# A minibinder at the surface of glutaredoxin 2

The target was glutaredoxin 2 from Pseudomonadota, a member of a family of glutathione-dependent redox proteins. The site comprised a helix, the strands beside it, and a neighboring region around the CPFC motif. The binder had 66 residues and approached it with two helices and a C-terminal tail.

Target sequence: MKLYLYDHCPFCVRVEMAAHYKQIPHEKVYLLNDDEATCLALIGSKQVPILQLDDGQCIAESLDIARLLDQMNDDVPALRPLDMANTVTAHFDTVAMHTRCLLYPRNIMIGLPEFATQSARDYFQHKKEKTIARTFAQAMQETAEHQAATQAMLASLPALPSPAQYNNTLGWDDIMIYPLLRNLTIVKGLQFPPTVIDYIESVADLTQTDTYFDHAV

Starting binder: VLNDNEDTPEAKQRRKKRAKAEDVELAAAKKKGASISQISALLQRQLAERVRASNGKLRNRERDRF

A model of the two together, with the target as the first chain:
């Protein structure tokens, strides 16, 4: 099976978490961010993740893909049902513009495969500057403001039970929450509560996914 | 057709009932020895039904987001 993805995309991280946790063999294909043609040919839409089965059948939408992966190996415990994901994502929504201003400029700065070409970086920057209504340079100058709002949100989060509290069983809460926290690890000097750091590292270990802490800018 | 994407108690109950029925259908297919391709086709049909029940609002939700 082939998984078409971006490294920075939180939807793609959901699918990687499920595939690794369920021990599903796959090949990762990192698309350039400006590669519209490949996505359109596979599923008729510019989006990732895309799962291609060995018979050529393609599946889009990260939660539908993760649901399939969860069904493919019953020797690993099924993902635990949603409990607190909606509560946590509501906290992130209150600062969504602040987190976008932190993440989008930094996404093109750390040598990710989807941004290997200047064309891919320009494509992303042009679209995302419209979304945040400012330049990436202006967003970077505003880092202190956006960090402060984001840190206040992180401090207000409810306790995040790690998979270790559930016998190393991954949950749908983790699928929804961890990718959002992982994205924030790109921000140099962002202060995470110690319990949130412990959560990030616990899920990263269980799902064999990398954080951006060592590449933070 | 009812709009299952609404934020009403009735819409929330319809979504929960649909998800439960989908899980039952999936478990039955696995019990019968469905292949990965057959399970994928089943999940894609369930998605198509969700899209129709949402009046198309769930279609391509992850399009061009990142």
């Amino acid at each position: 099976m082939k998984l078409y993805l971006y490294d920075h995309c939180p939807f793609c991280v959901r699918v990687e978490m499920a595939a690794h946790y369920k021990q599903i063999p796959h090949e990762k294909v990192y698309l350039l961010n400006d590669d519209e043609a490949t996505c359109l040919a596979l599923i008729g839409s510019k989006q990732v993740p895309i799962l291609q089965l060995d018979d050529g059948q393609c599946i889009a939408e990260s939660l539908d893909i993760a649901r399939l992966l969860d069904q493919m190996n019953d020797d690993v415990p099924a993902l635990r049902p949603l409990d607190m994901a909606n509560t946590v994502t509501a906290h992130f929504d209150t600062v969504a513009m602040h987190t976008r201003c932190l993440l989008y400029p930094r996404n093109i700065m750390i040598g990710l495969p989807e941004f290997a070409t200047q064309s891919a970086r320009d494509y992303f920057q042009h679209k995302k500057e419209k979304t945040i209504a400012r330049t990436f340079a202006q967003a970077m100058q505003e880092t202190a403001e956006h960090q402060a709002a984001t840190q206040a949100m992180l401090a207000s989060l409810p306790a995040l039970p790690s998979p270790a509290q559930y016998n190393n069983t991954l949950g749908w809460d983790d699928i929804m929450i961890y990718p959002l926290l992982r994205n924030l690890t790109i921000v140099k000097g962002l202060q995470f509560p110690p319990t949130v750091i412990d959560y990030i590292e616990s899920v990263a270990d269980l799902t064999q996914t990398d954080t951006y802490f060592d590449h933070a800018v | 057709v009812l709009n299952d994407n609404e934020d009403t108690p009735e819409a929330k109950q319809r979504r929960k009932k649909r998800a439960k029925a989908e899980d039952v259908e999936l478990a039955a297919a696995k019990k019968k020895g469905a292949s990965i391709s057959q399970i994928s086709a089943l999940l894609q049909r369930q998605l198509a039904e969700r899209v129709r029940a949402s009046n198309g609002k769930l279609r391509n939700r992850e399009r061009d987001r990142f």

All structures and outcomes described here were computed, and none was measured. Residues belong to the binder unless identified as the target's.

## The helical face and the tail

The first round combined L43P and E62Q, which greatly lowered predicted affinity relative to the starting design. L43, in helix 2, had rested against target R67 and L68. E62, in the tail, had formed a salt bridge with target R14 and hydrogen bonds with target E61 and S62. The variant could not be placed reliably. Proline may have disrupted the helix, and glutamine lacks the charge for a salt bridge, but their effects were not separated.

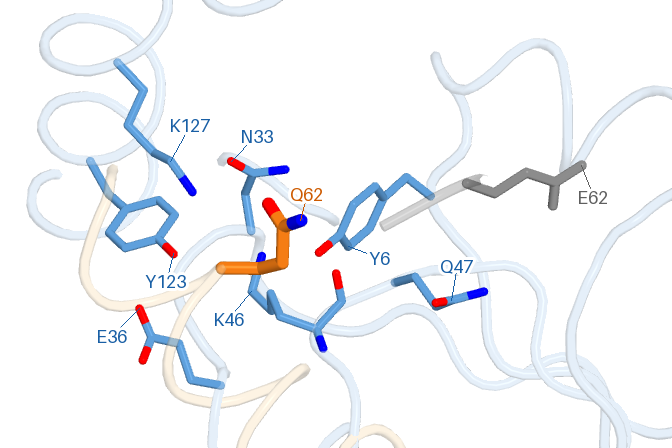
E62Q overlaid on the earlier pose, with target K46, Q47 and K127; in close-ups the old side chain is gray, the new one orange and target residues blue. Here and below, any dashes link polar atoms that lie close in one sampled model; some don't hold up in repeat predictions, and the text doesn't count them.

The L26F variant, set against the starting design, was predicted to be a far stronger binder. In helix 1, leucine had touched target Q71, whereas phenylalanine lay against both R67 and Q71 of the target. The broad ring probably covered these long side chains better. I36 also gained packing against target L68 and Q71, although K30 lost its salt bridge to target D74. L26F was carried forward.

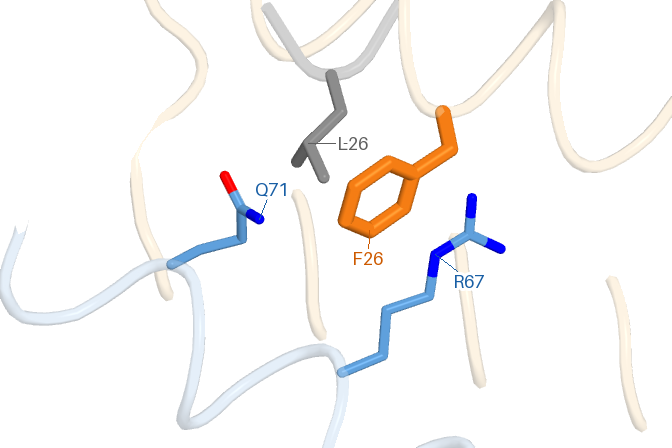
L26F with target R67 and Q71.

Relative to the best design so far, D23Y with I36F made the modelled interaction far weaker. D23, in helix 1, had paired with target R67, while I36, in helix 2, had nestled against target L68, Q71 and M72. No dependable pose emerged. The missing charge, crowding by the ring at position 36, or both could have been responsible.

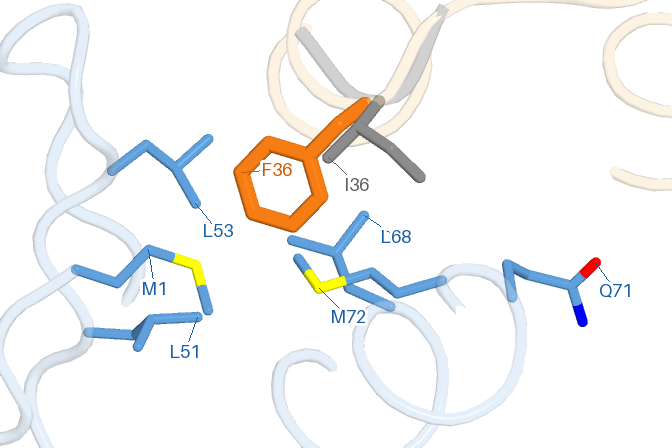
I36F overlaid on the earlier pose, with target L68, Q71 and M72.

Following I39L and F66W, the complex was predicted to be more stable. Position 39, in helix 2, shifted its packing from target L68 to target Q71. At the tail's tip, F66 had touched only target H8 in the best design so far. Tryptophan spread across target H8, C9, P10, F11 and Y104, and its backbone hydrogen-bonded to target H8 and N33. The larger ring plausibly suited this aromatic patch, though neither replacement was tested alone. Both were kept alongside L26F.

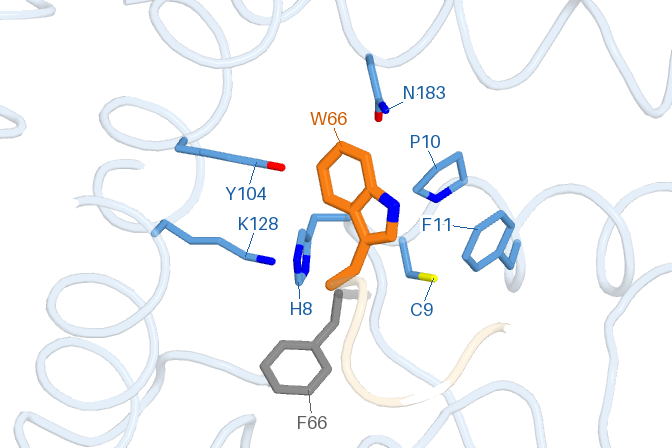
F66W with target H8, C9, P10, F11 and Y104.

## Helix 2 beside target L68 and Q71

With I36Y, predicted binding deteriorated sharply. Tyrosine still met target Q71 and M72 and added a hydrogen bond to the backbone of that glutamine, but it gave up isoleucine's contact with target L68. L39 also lost contact with target Q71, and L43 with target I59, suggesting that the bulky ring unseated the helix.

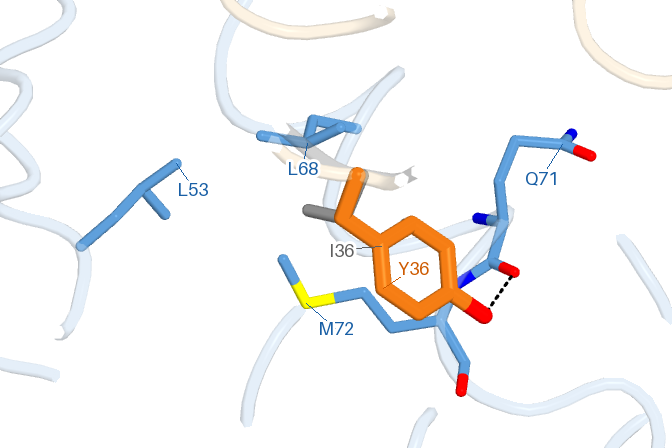
I36Y with target L53, L68, Q71 and M72.

The next round made the replacement L39V, and computed affinity fell far below that of the best design so far. Valine touched target L68 in place of target Q71, while I36, S37 and L43 each lost a contact. A short, beta-branched side chain may have altered how the helix lay on the target.

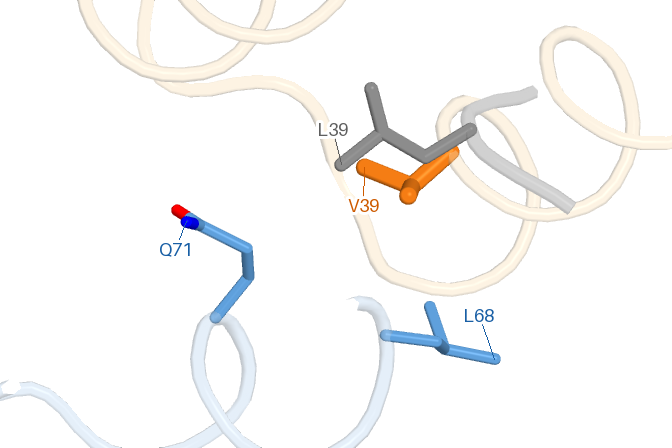
L39V with target L68 and Q71.

## Polar contacts of helix 2 and the tail

The variant carrying S37L and E62F was predicted to be a much weaker binder. S37, in helix 2, had hydrogen-bonded to target D55 and Q57, and E62 had engaged target R14 and S62. No reliable placement was found. Neither hydrophobic side chain could supply those polar bonds, so either might have caused the decline.

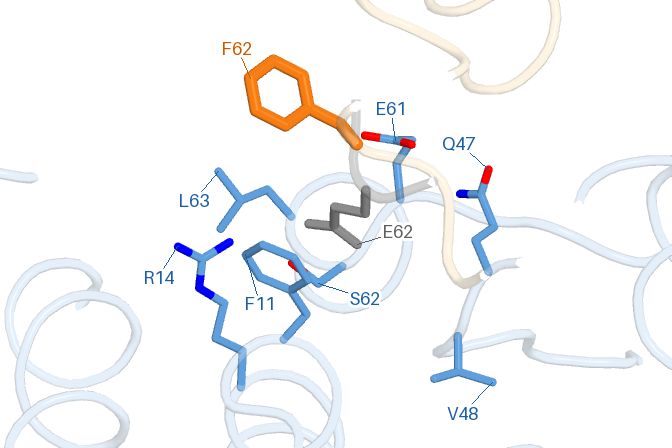
E62F overlaid on the earlier pose, with target F11, R14, E61 and S62.

Together, I36Q and R50S made the computed interaction far weaker. Glutamine put a polar amide where isoleucine had packed against target L68, Q71 and M72. Farther along helix 2, serine removed the charge that had paired with target D64. Both were plausible costs, but the pose was too uncertain to show new contacts.

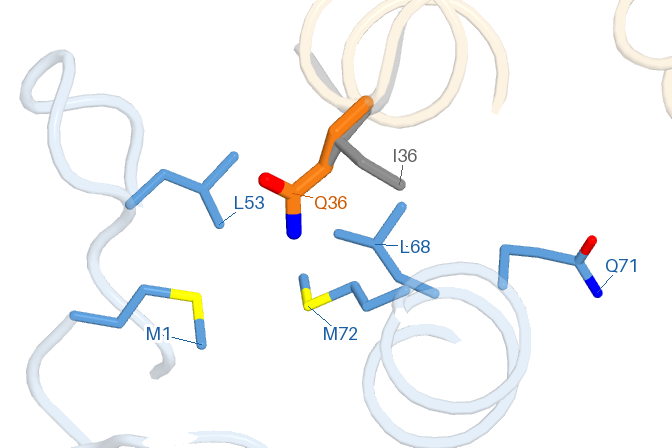
I36Q overlaid on the earlier pose, with target L68, Q71 and M72.

Following R61P and D64I in the tail, the modelled complex was much less stable. R61 had hydrogen-bonded to target S45 and Q47, whereas proline made no lasting contact. Binder D64 had formed salt bridges with target K46 and K127 and a backbone hydrogen bond with the former, whereas isoleucine merely grazed target K128. This lysine-rich patch probably favored an acid, although proline may also have reshaped the tail.

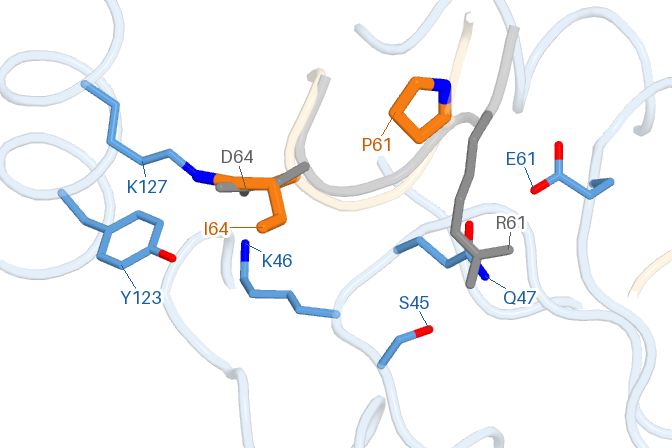
D64I and R61P with target S45, K46, Q47 and K127.

For L43Y with E62D, predicted binding deteriorated greatly, and the binder's position was left uncertain. L43 had fitted against target I59, D64 and L68, where tyrosine may have been too large. Aspartate kept the charge at position 62 but may have lacked the reach to engage target R14 and S62 together.

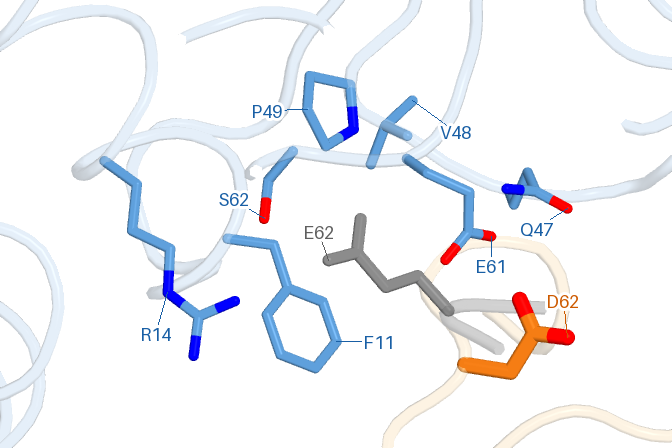
E62D overlaid on the earlier pose, with target F11, R14 and S62.

Another round paired A41K with E62Q, and expected affinity was greatly lowered. A41, in helix 2, had only brushed target Q57, while E62 had held a network of polar bonds. Loss of the salt bridge to target R14 was a reasonable explanation, but with no trustworthy pose, harm from the lysine could not be excluded.

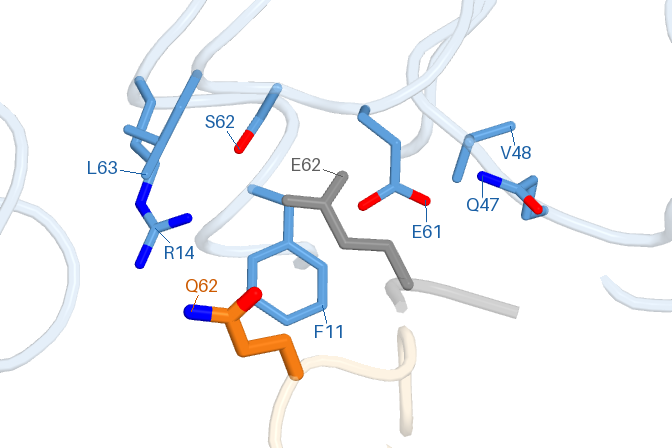
E62Q overlaid on the earlier pose, with target R14, E61 and S62.

## Position 39 against the target helix

The L39Y variant, set against the best design so far, was a weaker binder in the prediction. Tyrosine kept leucine's contact with target Q71 and also reached target L68. However, K30 lost its hydrogen bond to target Q71, I36 its packing on that residue, and S37 its bond to target D55. The ring apparently fitted at its neighbors' expense.

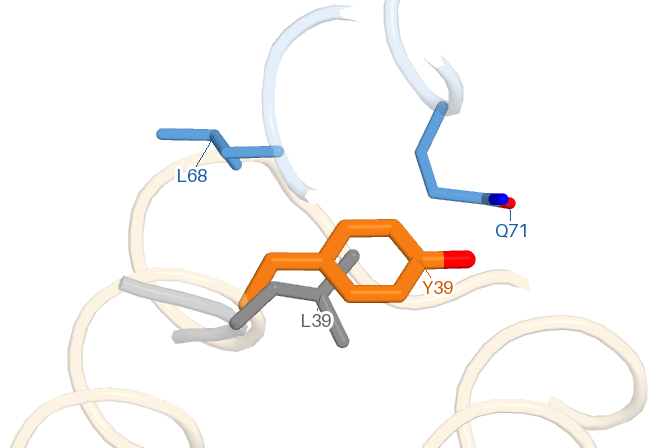
L39Y with target L68 and Q71.

At the same position, L39F made the predicted interaction far weaker than leucine did. Leucine had lain against target Q71, but the phenylalanine variant found no convincing pose. An aromatic ring again seemed a poor fit, although the contacts did not explain why it fared worse than tyrosine.

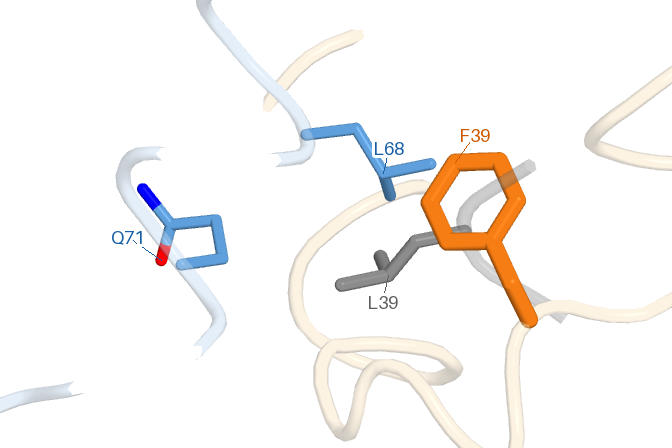
L39F overlaid on the earlier pose, with target L68 and Q71.

## Helix 2 beside target Q57 and I59

Following L2V and S37V, the computed complex was less stable. Position 2, in the N-terminal loop, made no persistent contact with either side chain. Valine at position 37 only skimmed target D55 and Q57, to which serine had hydrogen-bonded. Those lost bonds were the likelier cause, though this was not isolated.

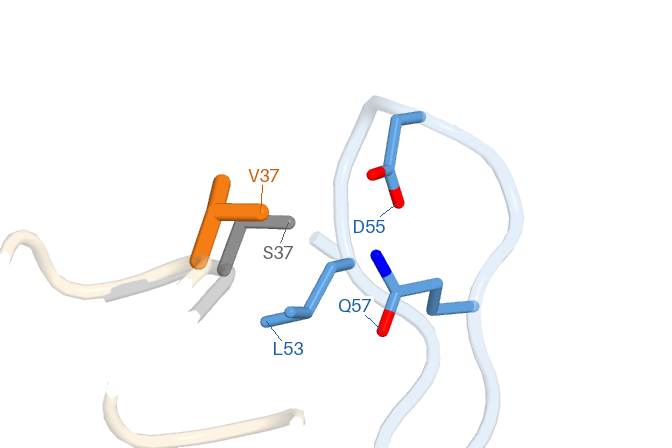
S37V with target L53, D55 and Q57.

With S40N and A41D, modelled binding deteriorated sharply. Asparagine preserved serine's hydrogen bond to target Q57 and added packing against target L53 and I59, while position 41 stayed at the fringe. Yet I36 lost contact with target L68 and Q71, and S37 its bond to target D55. Asparagine may have wedged the helix outward, or the new acid may have been unfavorable near target D55.

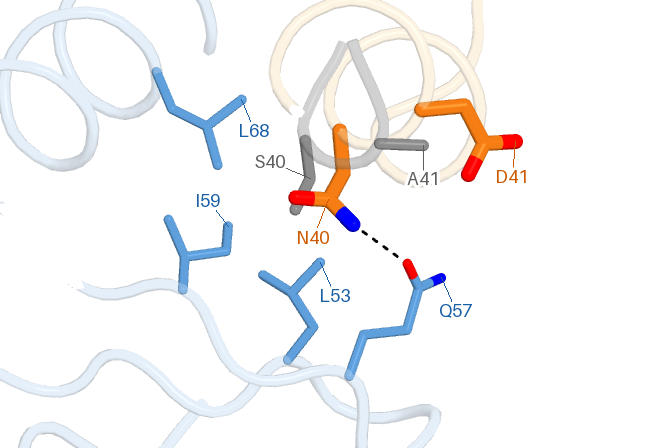
S40N and A41D with target L53, Q57, I59 and L68.

The round combining D23Y and L43K greatly lowered predicted affinity, and no pose could be assigned with confidence. Tyrosine could not reproduce the salt bridge from D23 to target R67. Lysine brought a charge where leucine had met target I59, D64 and L68, and burying it was probably costly despite the nearby acid.

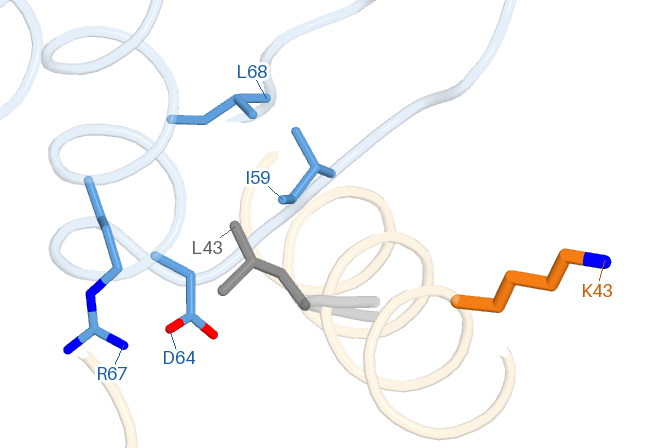
L43K overlaid on the earlier pose, with target I59, D64, R67 and L68.

The variant carrying S40A and R63H was predicted to be a stronger binder than the best design so far. Alanine exchanged serine's hydrogen bond to target Q57 for packing against target I59, a contact that L43 lost, and the backbone of A41 now bonded to target Q57. In the tail, arginine had only grazed target S45, K46 and Q47, whereas histidine hydrogen-bonded to the serine and rested against the lysine. A closer fit at either place could have accounted for the gain, and both replacements were kept.

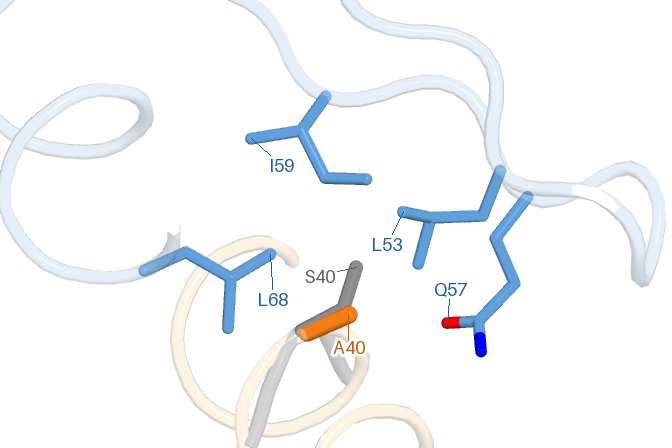
S40A with target L53, Q57, I59 and L68.

## The interface as a whole

The best design overall carried L26F, I39L, S40A, R63H and W at position 66 in place of F. Its interface was modelled with confidence, and it was predicted to bind far better than the start.

Final binder: VLNDNEDTPEAKQRRKKRAKAEDVEFAAAKKKGASISQLAALLQRQLAERVRASNGKLRNREHDRW

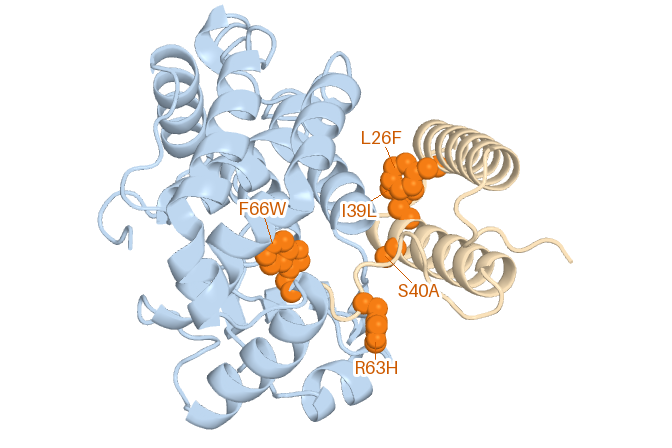
The final complex, with the target pale blue, the binder pale orange and side chains that differ from the start as orange spheres.

On the binder's helices, the predictions favored an aromatic ring at position 26 over target R67 and Q71, and medium aliphatic side chains at I36, L39 and L43. Beside the target's strands, they favored a small hydrogen-bonding residue at position 37 and alanines at 40 and 41. The preferred design also kept D23 and R50 opposite target R67 and D64.

In the tail, they favored glutamate at position 62 facing target R14, histidine at 63 beside target S45, aspartate at 64 between target K46 and K127, and tryptophan at 66 over the CPFC motif. These preferences, like those at positions 23, 37, 40, 41, 43 and 50, rested on paired replacements and were less certain. The predictions most clearly disfavored tyrosine at position 36 and valine or an aromatic ring at 39. More broadly, they weighed against removing paired charges and against adding a local contact at the cost of the neighbors' fit.